Our target was a DUF3168 domain-containing protein from Sphingomonadaceae, and the chain we worked with may be only one domain of it. DUF stands for domain of unknown function.

Target sequence: MSAIHAAALDAQFNAPGSAAADYDDGLSVLPIRVILSQPDVLAGAGQQIVTATMIIDMRRSEVPSPAHSAVVRVGERDADGVLNVSASYQLVDEPLSDVEGLTWSCGAELIAP

The binding site combined three kinds of surface. A helix running from about A3 to N14 offered mostly small and nonpolar residues: A3, I4, A7, A8, L9, A11. Two strands added I35, L36, S37, M54, I55 and D57, with T103 and S105 nearby. The loops brought A15, P16 and G17 at the end of the helix, then Q38, P39 and D40, and finally D98, V99 and E100. So there was a greasy strip with acidic residues around it. Every structure and every outcome I describe was computed by a structure prediction model; nothing here was measured at the bench.

Our binder was a minibinder of 74 residues, and this was its starting sequence: HSILDFDLDGKITKSELQILIYYYLYRYRRYIYRNEKYSNMSKKELEKLLKPFYEQLYKALIKFLKENDIKLIN

In silico complex, binder last:
Amino acid sequence: MSAIHAAALDAQFNAPGSAAADYDDGLSVLPIRVILSQPDVLAGAGQQIVTATMIIDMRRSEVPSPAHSAVVRVGERDADGVLNVSASYQLVDEPLSDVEGLTWSCGAELIAP
Amino acid sequence: HSILDFDLDGKITKSELQILIYYYLYRYRRYIYRNEKYSNMSKKELEKLLKPFYEQLYKALIKFLKENDIKLIN
């Protein structure tokens, strides 16, 4: 893996559209950056409409092996580093690695407040 | 291996750097188009996010090259 890709990913995961998060696997809580995207509902169009779920992208350098059922709390950090959580998700299914082996795409379900 | 698997043996060409930049612009475009935060924005409005990201990405990559003594060559 080339370190130049890590630099590019850092720019991407800190760009507008990304979000702050706490990754909680039940043993520790890690501050990370994530990118949230909606699953492609049109991939199932004309057959069954799947209720909205979330895809959470995270860097392998921050979360080497995402745990099944880990909780990702997404929000914004204030100037003191405190996460103002806007939504919490539980990871589901196996994480999918990108081609370069640098990021994980994790299916996630919103945890009802 | 993909075209993005560059040999950074102390140098990178301008063409290689540009290919890397376009790859991450493509990734960023894909992500903002599907981002819930931007679901009310038109594609034209979303495209306006690309220039600031390009500038940020370019600066980050130039900083990386400098910090690692990697020469940018023609």
């Amino acid at each position: 893996m080339s370190a130049i890709h890590a630099a590019a990913l850092d720019a991407q995961f800190n760009a507008p559209g990304s979000a702050a998060a706490d990754y909680d696997d039940g043993l520790s809580v890690l501050p990370i950056r994530v990118i949230l995207s909606q699953p492609d509902v049109l991939a199932g169009a004309g057959q069954q409409i799947v209720t909205a779920t979330m895809i959470i992208d995270m860097r392998r350098s921050e979360v080497p092996s995402p745990a099944h059922s880990a909780v990702v709390r997404v929000g914004e950090r204030d100037a003191d580093g405190v996460l103002n959580v806007s939504a919490s998700y539980q990871l589901v299914d196996e994480p999918l690695s990108d081609v370069e082996g640098l990021t994980w795409s994790c299916g996630a379900e919103l945890i009802a407040p | 291996h993909s075209i993005l698997d560059f040999d950074l043996d102390g140098k990178i060409t301008k063409s290689e750097l540009q290919i890397l930049i376009y790859y991450y612009l493509y990734r960023y475009r894909r992500y903002i188009y599907r981002n819930e935060k931007y679901s009310n924005m038109s594609k034209k409005e979303l495209e306006k996010l690309l220039k600031p990201f390009y500038e940020q990405l370019y600066k980050a990559l130039i900083k990386f090259l400098k910090e690692n003594d990697i020469k940018l060559i023609n």

Two helices did most of the work. On helix 2, F53, L57, L61 and F64 lay along the target's helix. On helix 1, L20, Y23, Y24, R27, Y28, Y31 and R34 ran from I4 across to Q38. An early loop placed L4 and L8 near H5 and I4, and the loop between the helices set N35, E36 and Y38 beside G17 and Q38. That starting binder was our first template, and each design was compared with the template of the moment.

The first design carried two mutations, L20S on helix 1 and F64L on helix 2. In the template, L20 rested against the target's I4, while F64 covered A3, I4 and A7. The pair was predicted to destabilize the complex severely, so the template stayed. The model no longer found a trustworthy placement for the binder, which leaves no new contacts to read. Losing nonpolar bulk near I4 is a plausible cause, but we can't divide the blame between the two.

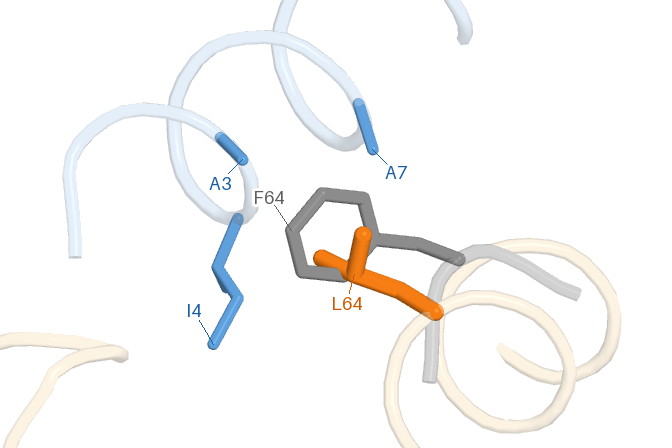
Close-up of F64L with the target's A3, I4 and A7; the old side chain is gray, the new one orange and the target blue. Only one of the repeated predictions is pictured each time, with dashes for its possible hydrogen bonds; the text counts only contacts that most of the models share.

Next came R34K, near the end of helix 1. R34 was bonded to the target's Q38 twice, once backbone to backbone and once from its side chain to the Q38 backbone. The design ranked level with the template, which was kept. K34 held the backbone pairing and gave up the side-chain bond, but formed a salt bridge with D40. The positive charge survived the swap, which probably explains why so little changed.

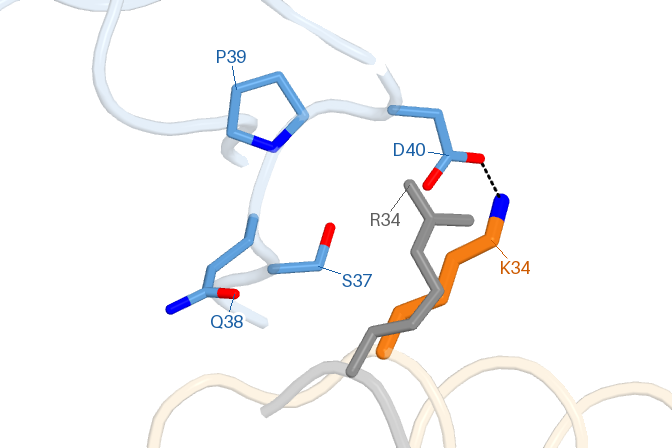
Close-up of R34K with the target's S37, Q38, P39 and D40.

Then we moved two residues along, into the loop between the helices, with E36K. E36 hydrogen-bonded to the target's Q38 and lay against it. Reversing the charge here made no real difference to predicted binding, and the template stood. K36 let go of Q38 and settled against M54 instead. One modest contact seems to have been traded for another.

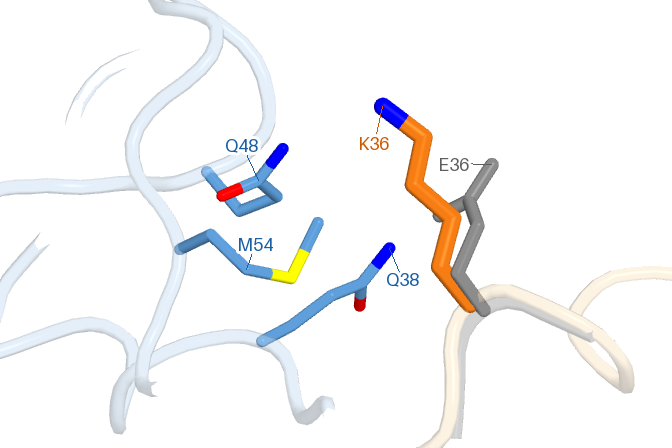
Close-up of E36K with the target's Q38, Q48 and M54.

The next mutation, Y28W, sat mid-helix 1. Y28 leaned on A15 and hydrogen-bonded to the backbone of P16. Predicted binding came out about equal, so we carried on from the same template. W28 kept the bond to P16 but lost A15. Elsewhere, Q56 gained a hydrogen bond to the backbone of A11, while R34, N35 and E36 each lost a contact around G17 and Q38. The contacts alone don't explain why that balanced; perhaps one large aromatic simply stood in for another.

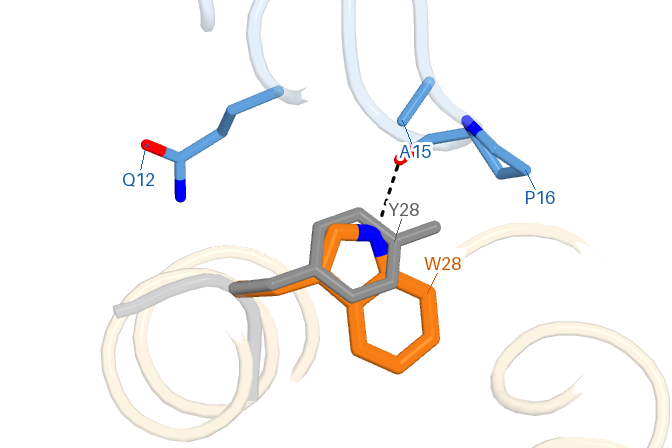
Close-up of Y28W with the target's Q12, A15 and P16.

N35S came next, in the loop just after helix 1. The side chain of N35 hydrogen-bonded to the backbone of G17. The shorter serine neither stabilized nor destabilized the complex to any clear degree in the prediction, and the template was unchanged. S35 lost that bond and only grazed L36. A single polar contact in this loop probably carried little weight by itself.

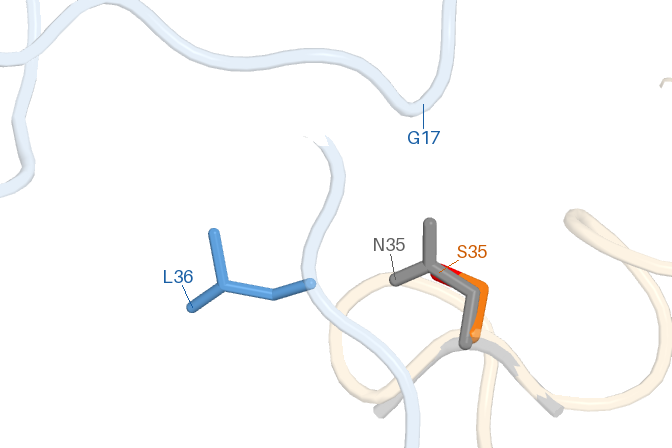
Close-up of N35S with the target's G17 and L36.

The following design paired E36P, back in the connecting loop, with P52I, near the start of helix 2. E36 still had its hydrogen bond and its contact with Q38, whereas P52 had no lasting contact with the target. Together they were predicted to bind better, and this design became the new template. P36 now lay against S37, Q38 and M54, and I52 reached P16, although R34 lost its side-chain bond to the Q38 backbone. Added nonpolar contact is the likely reason, but the two mutations were never separated, so neither earns the credit alone.

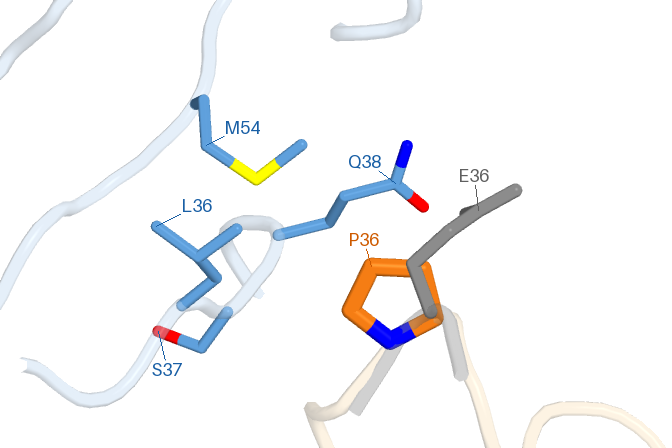
Close-up of E36P with the target's L36, S37, Q38 and M54.

With P36 and I52 in place, we turned to Q56M on helix 2. Q56 made only fleeting contact with A11, A15 and P16. The change was predicted to stabilize the complex, and M56 went forward into the template. The methionine now sat firmly against A15. A nonpolar side chain probably suits this mostly nonpolar patch better than a polar amide does.

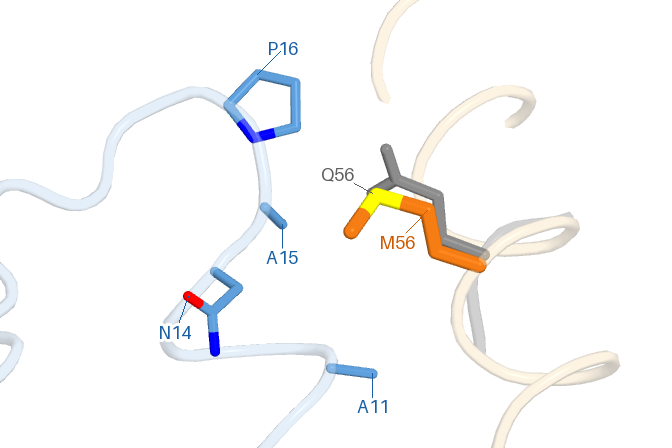
Close-up of Q56M with the target's A11, N14, A15 and P16.

R34K then came back, this time in the improved template. Here R34 had its backbone pairing with Q38 and a salt bridge with D40. Once again the ranking barely moved, and arginine stayed. K34 preserved both interactions and added some contact with S37. Either positive side chain seems able to answer D40.

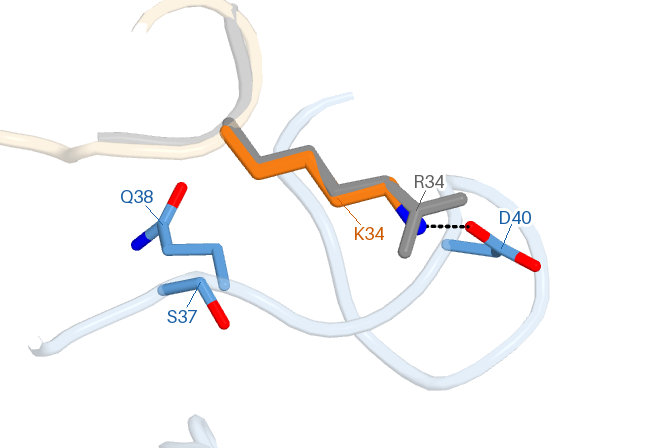
Close-up of R34K in the updated template, with the target's S37, Q38 and D40.

Next was F53K, in the middle of the interface on helix 2. F53 covered A11, Q12 and A15 on the target's helix. This design ranked far lower, and the template kept its phenylalanine. The predicted placement fell apart, so there were no reliable contacts to compare. A charged lysine is probably a poor replacement for a large aromatic ring over a surface that includes two alanines.

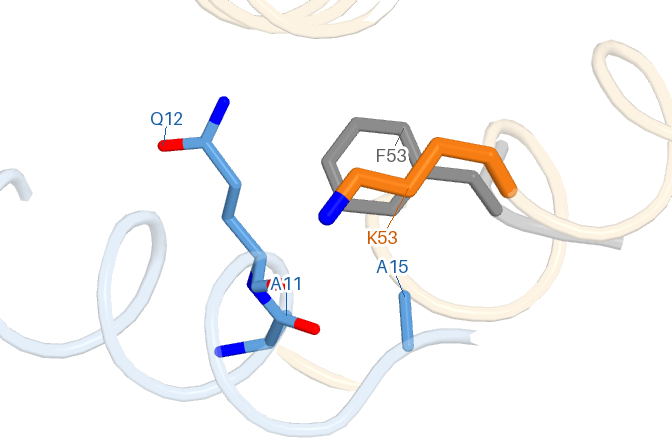
Close-up of F53K with the target's A11, Q12 and A15.

The next design again made two changes: Y24I on helix 1 and P36L in the loop. Y24 hydrogen-bonded to H5 and lay over H5, A8 and L9, while P36 touched Q38 and M54. The combination was predicted to bind much worse, and the template was retained. I24 kept only A8, L36 kept only Q38, and L4 lost its backbone hydrogen bond to H5. The smaller, nonpolar isoleucine couldn't replace tyrosine's polar contact with H5, which may be much of the story, but P36L could have contributed too.

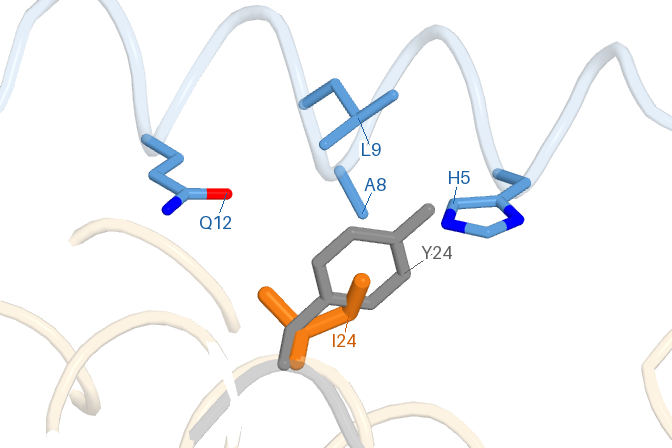
Close-up of Y24I with the target's H5, A8, L9 and Q12.

We then went to the binder's first loop with I3P. I3 had no lasting contact with the target. Predicted binding was essentially unchanged, so I3 remained. P3 made no lasting contact either, though D5 now touched M1. A position this detached from the target would be expected to matter little to the interface.

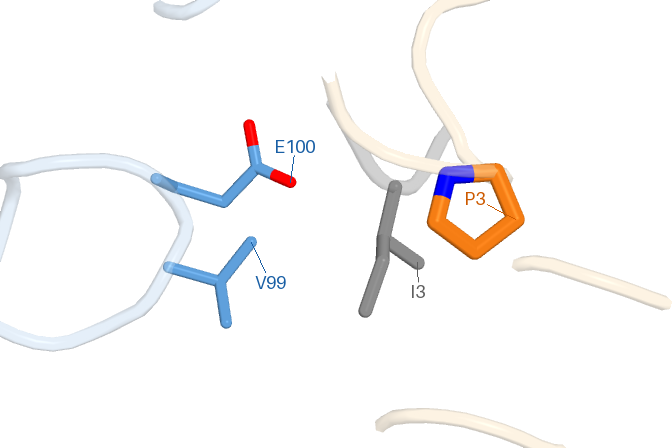
Close-up of I3P with the target's V99 and E100.

F6L was in the same loop. F6, too, had no settled contact with the target. The design matched the template without displacing it. L6 brushed M1, and nearby L4 picked up contact with E100. Those small shifts didn't register in the ranking, perhaps because one nonpolar side chain replaced another at the margin.

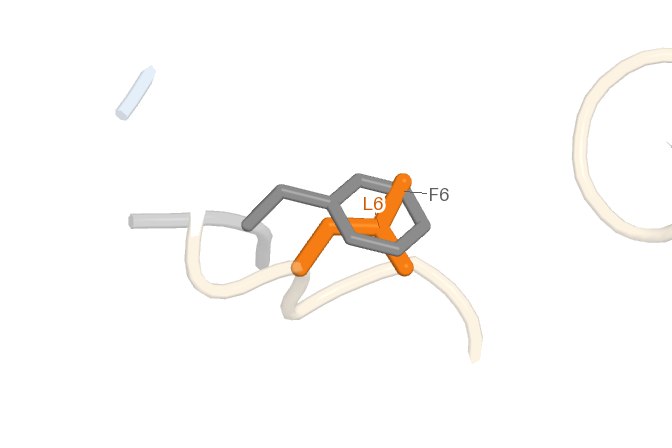
Close-up of F6L, where no target residue was close enough to be drawn.

Next we returned to F64, this time with F64I alone. F64 rested on A3, I4 and A7, near the far end of helix 2. The predicted ranking held steady, and the template kept phenylalanine. I64 touched the same three residues, L65 gained contact with I4, and L4 lost its contact with H5. Isoleucine is smaller but still nonpolar, which was probably enough here.

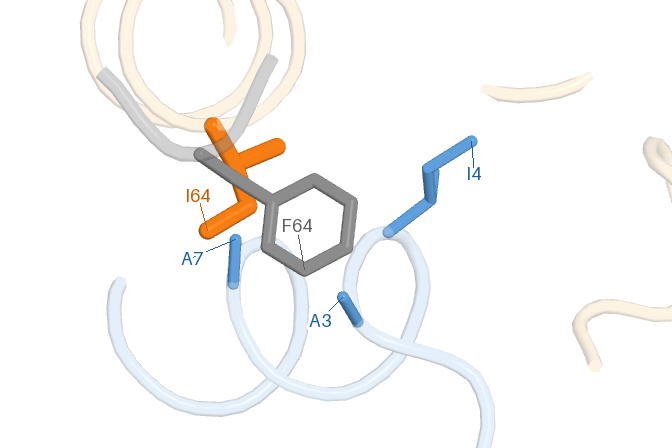
Close-up of F64I with the target's A3, I4 and A7.

Y31M followed, on helix 1. Y31 lay against Q12, I35 and D57 and also hydrogen-bonded to D57. The mutation left predicted binding about where it was, and the template didn't change. M31 gave up D57 and Q12, kept I35 and added G17. Nonpolar contact may have made up for the lost polar bond.

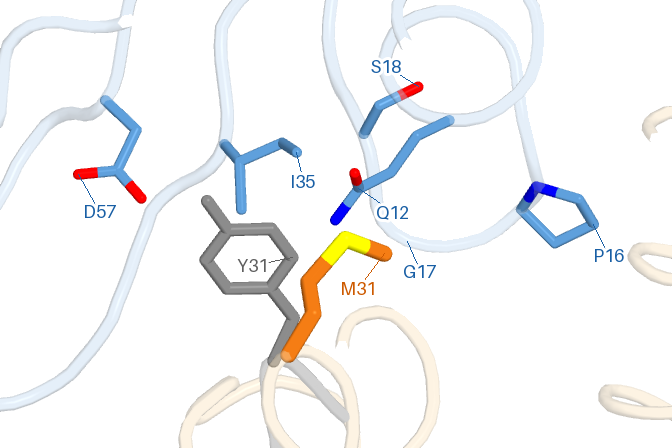
Close-up of Y31M with the target's Q12, P16, G17, S18, I35 and D57.

Another double mutation came next: R34D with P36Y. R34 had its backbone pairing with Q38 and its salt bridge to D40, and P36 lay against Q38 and M54. This design was predicted to bind worse, so we set it aside. D34 kept the backbone pairing but lost the salt bridge; Y36 touched the same two residues as before, and N35 gained a hydrogen bond to the L36 backbone. Placing a negative charge near the acidic D40 is a reasonable suspect, though the tyrosine can't be cleared.

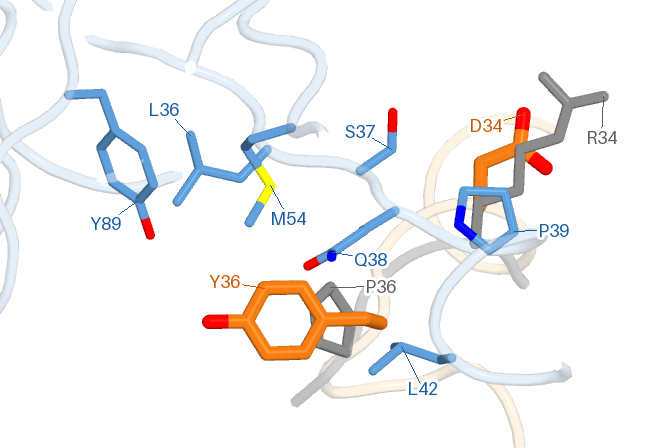
Close-up of P36Y and R34D with the target's L36, S37, Q38, P39, L42, M54 and Y89.

We tried F6 again with F6Y. The phenylalanine was still without a lasting target contact. The tyrosine ranked neither higher nor lower by any meaningful margin, and F6 stayed. Y6 did reach I4, but L8 lost its own contact there. One neighbor seems to have replaced the other, which would fit the flat result.

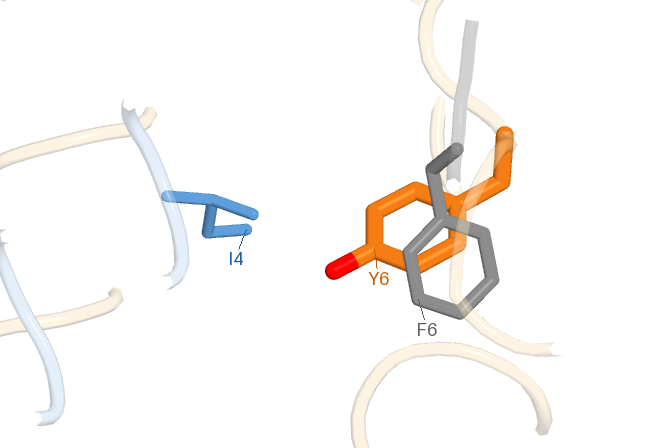
Close-up of F6Y with the target's I4.

Position 31 came up again with Y31K. The template still had the tyrosine against Q12, I35 and D57, with its hydrogen bond to D57. Lysine was predicted to stabilize the complex, and K31 joined the template. It kept its contact with D57 and formed a salt bridge there, while giving up Q12 and I35. Around it, R27 added a salt bridge with E100, N35 hydrogen-bonded to the L36 backbone, P36 reached L36, and Y28 lost its contact with A15. The likeliest reason is charge, a positive side chain facing an acidic one.

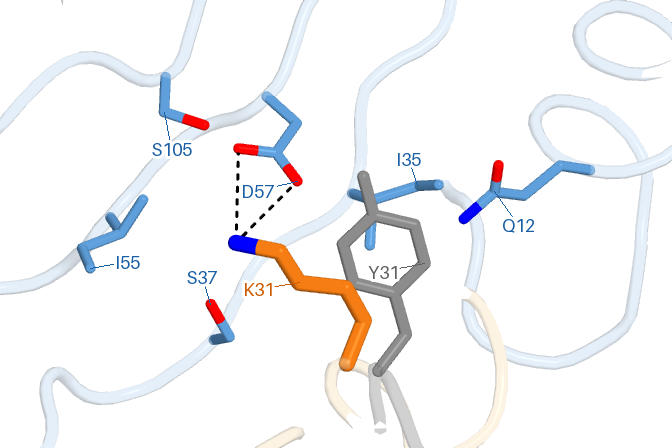
Close-up of Y31K with the target's Q12, I35, S37, I55, D57 and S105.

From that template we made D7A and R27S together. D7, in the first loop, had no lasting contact with the target; R27, on helix 1, held salt bridges with both D98 and E100. The pair ranked about the same as the template, which stayed in place. S27 hydrogen-bonded to Q12 instead, and A7 only skimmed I4. I3 gained contact with H5, including a backbone hydrogen bond, and L4 gained E100, but L4 lost its backbone bond to H5 and Y23 lost its bond to E100. The gains may have offset the lost salt bridges, and removing the negative D7 could also have helped; the contacts don't decide it.

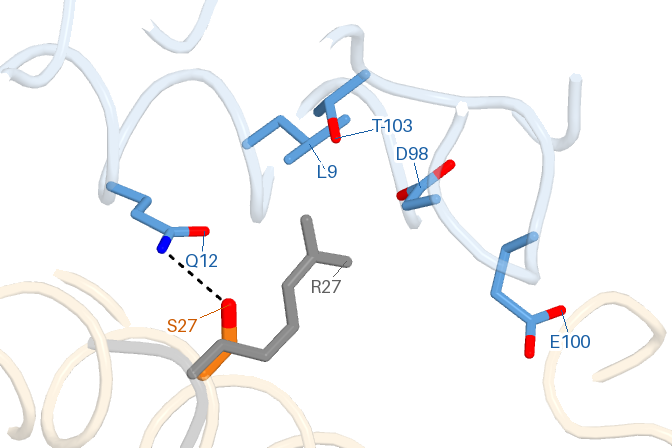
Close-up of R27S with the target's L9, Q12, D98, E100 and T103.

Then came L8M, also in the first loop. L8 rested on I4. The design was predicted to bind no better and no worse, and leucine was kept. M8 had no lasting contact with the target at all. That suggests the L8 contact with I4 was a minor one.

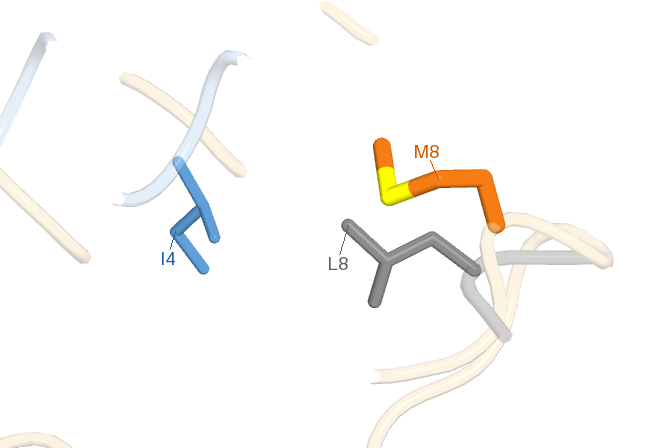
Close-up of L8M with the target's I4.

That was the last design, and the best overall was the template that had taken on K31. Compared with the starting binder it carried Y31K, E36P, P52I and Q56M, and it ranked far higher, with a confidently predicted interface.

Final sequence: HSILDFDLDGKITKSELQILIYYYLYRYRRKIYRNPKYSNMSKKELEKLLKIFYEMLYKALIKFLKENDIKLIN

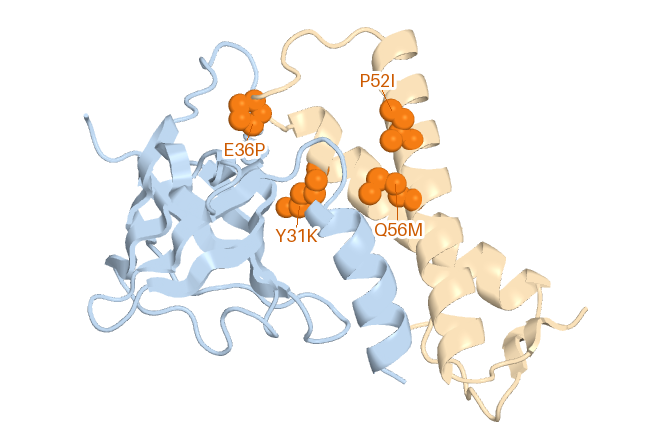
The whole final complex, with the target pale blue, the binder pale orange and the side chains that differ from the start shown as orange spheres.

So what did this target want from a binder, as far as the predictions go? Above all, they favored a nonpolar face on helix 2 against the target's own helix. F53 was the clearest case: a large aromatic over A11, Q12 and A15, where lysine was heavily penalized. F64 needed to stay nonpolar against A3, I4 and A7, and isoleucine served about as well there. L57 and L61 both lay on A8, but we never mutated them, so their importance is inferred from their contacts. At position 56, methionine was preferred to glutamine beside A15. I52 touched P16 and belonged to a favorable pair, so its own share is uncertain.

On helix 1, the predictions favored polar and charged side chains that matched what they faced. Lysine at 31, opposite D57, was preferred to tyrosine, while methionine merely equaled it. At 34, arginine and lysine were interchangeable near D40, and aspartate appeared only in a design that ranked lower. Y24, which bonded to H5 and covered A8 and L9, looked worth keeping, though its replacement was tested only alongside P36L. L20 against I4 carries the same caution, since serine there was tried only with F64L. Y23 beside E100 was never tested. R27 made salt bridges with D98 and E100, yet serine was tolerated in the company of D7A.

In the connecting loop, proline at 36 arrived with a favorable pair, and both later replacements came in designs that ranked lower, each with a second mutation. Position 35 accepted serine, and 28 accepted tryptophan. In the first loop, changes at 3, 6 and 8 hardly mattered. The things to avoid, then, are a charge in the middle of the nonpolar helix 2 face and, more tentatively, a negative charge near D40 or a loss of nonpolar bulk around I4.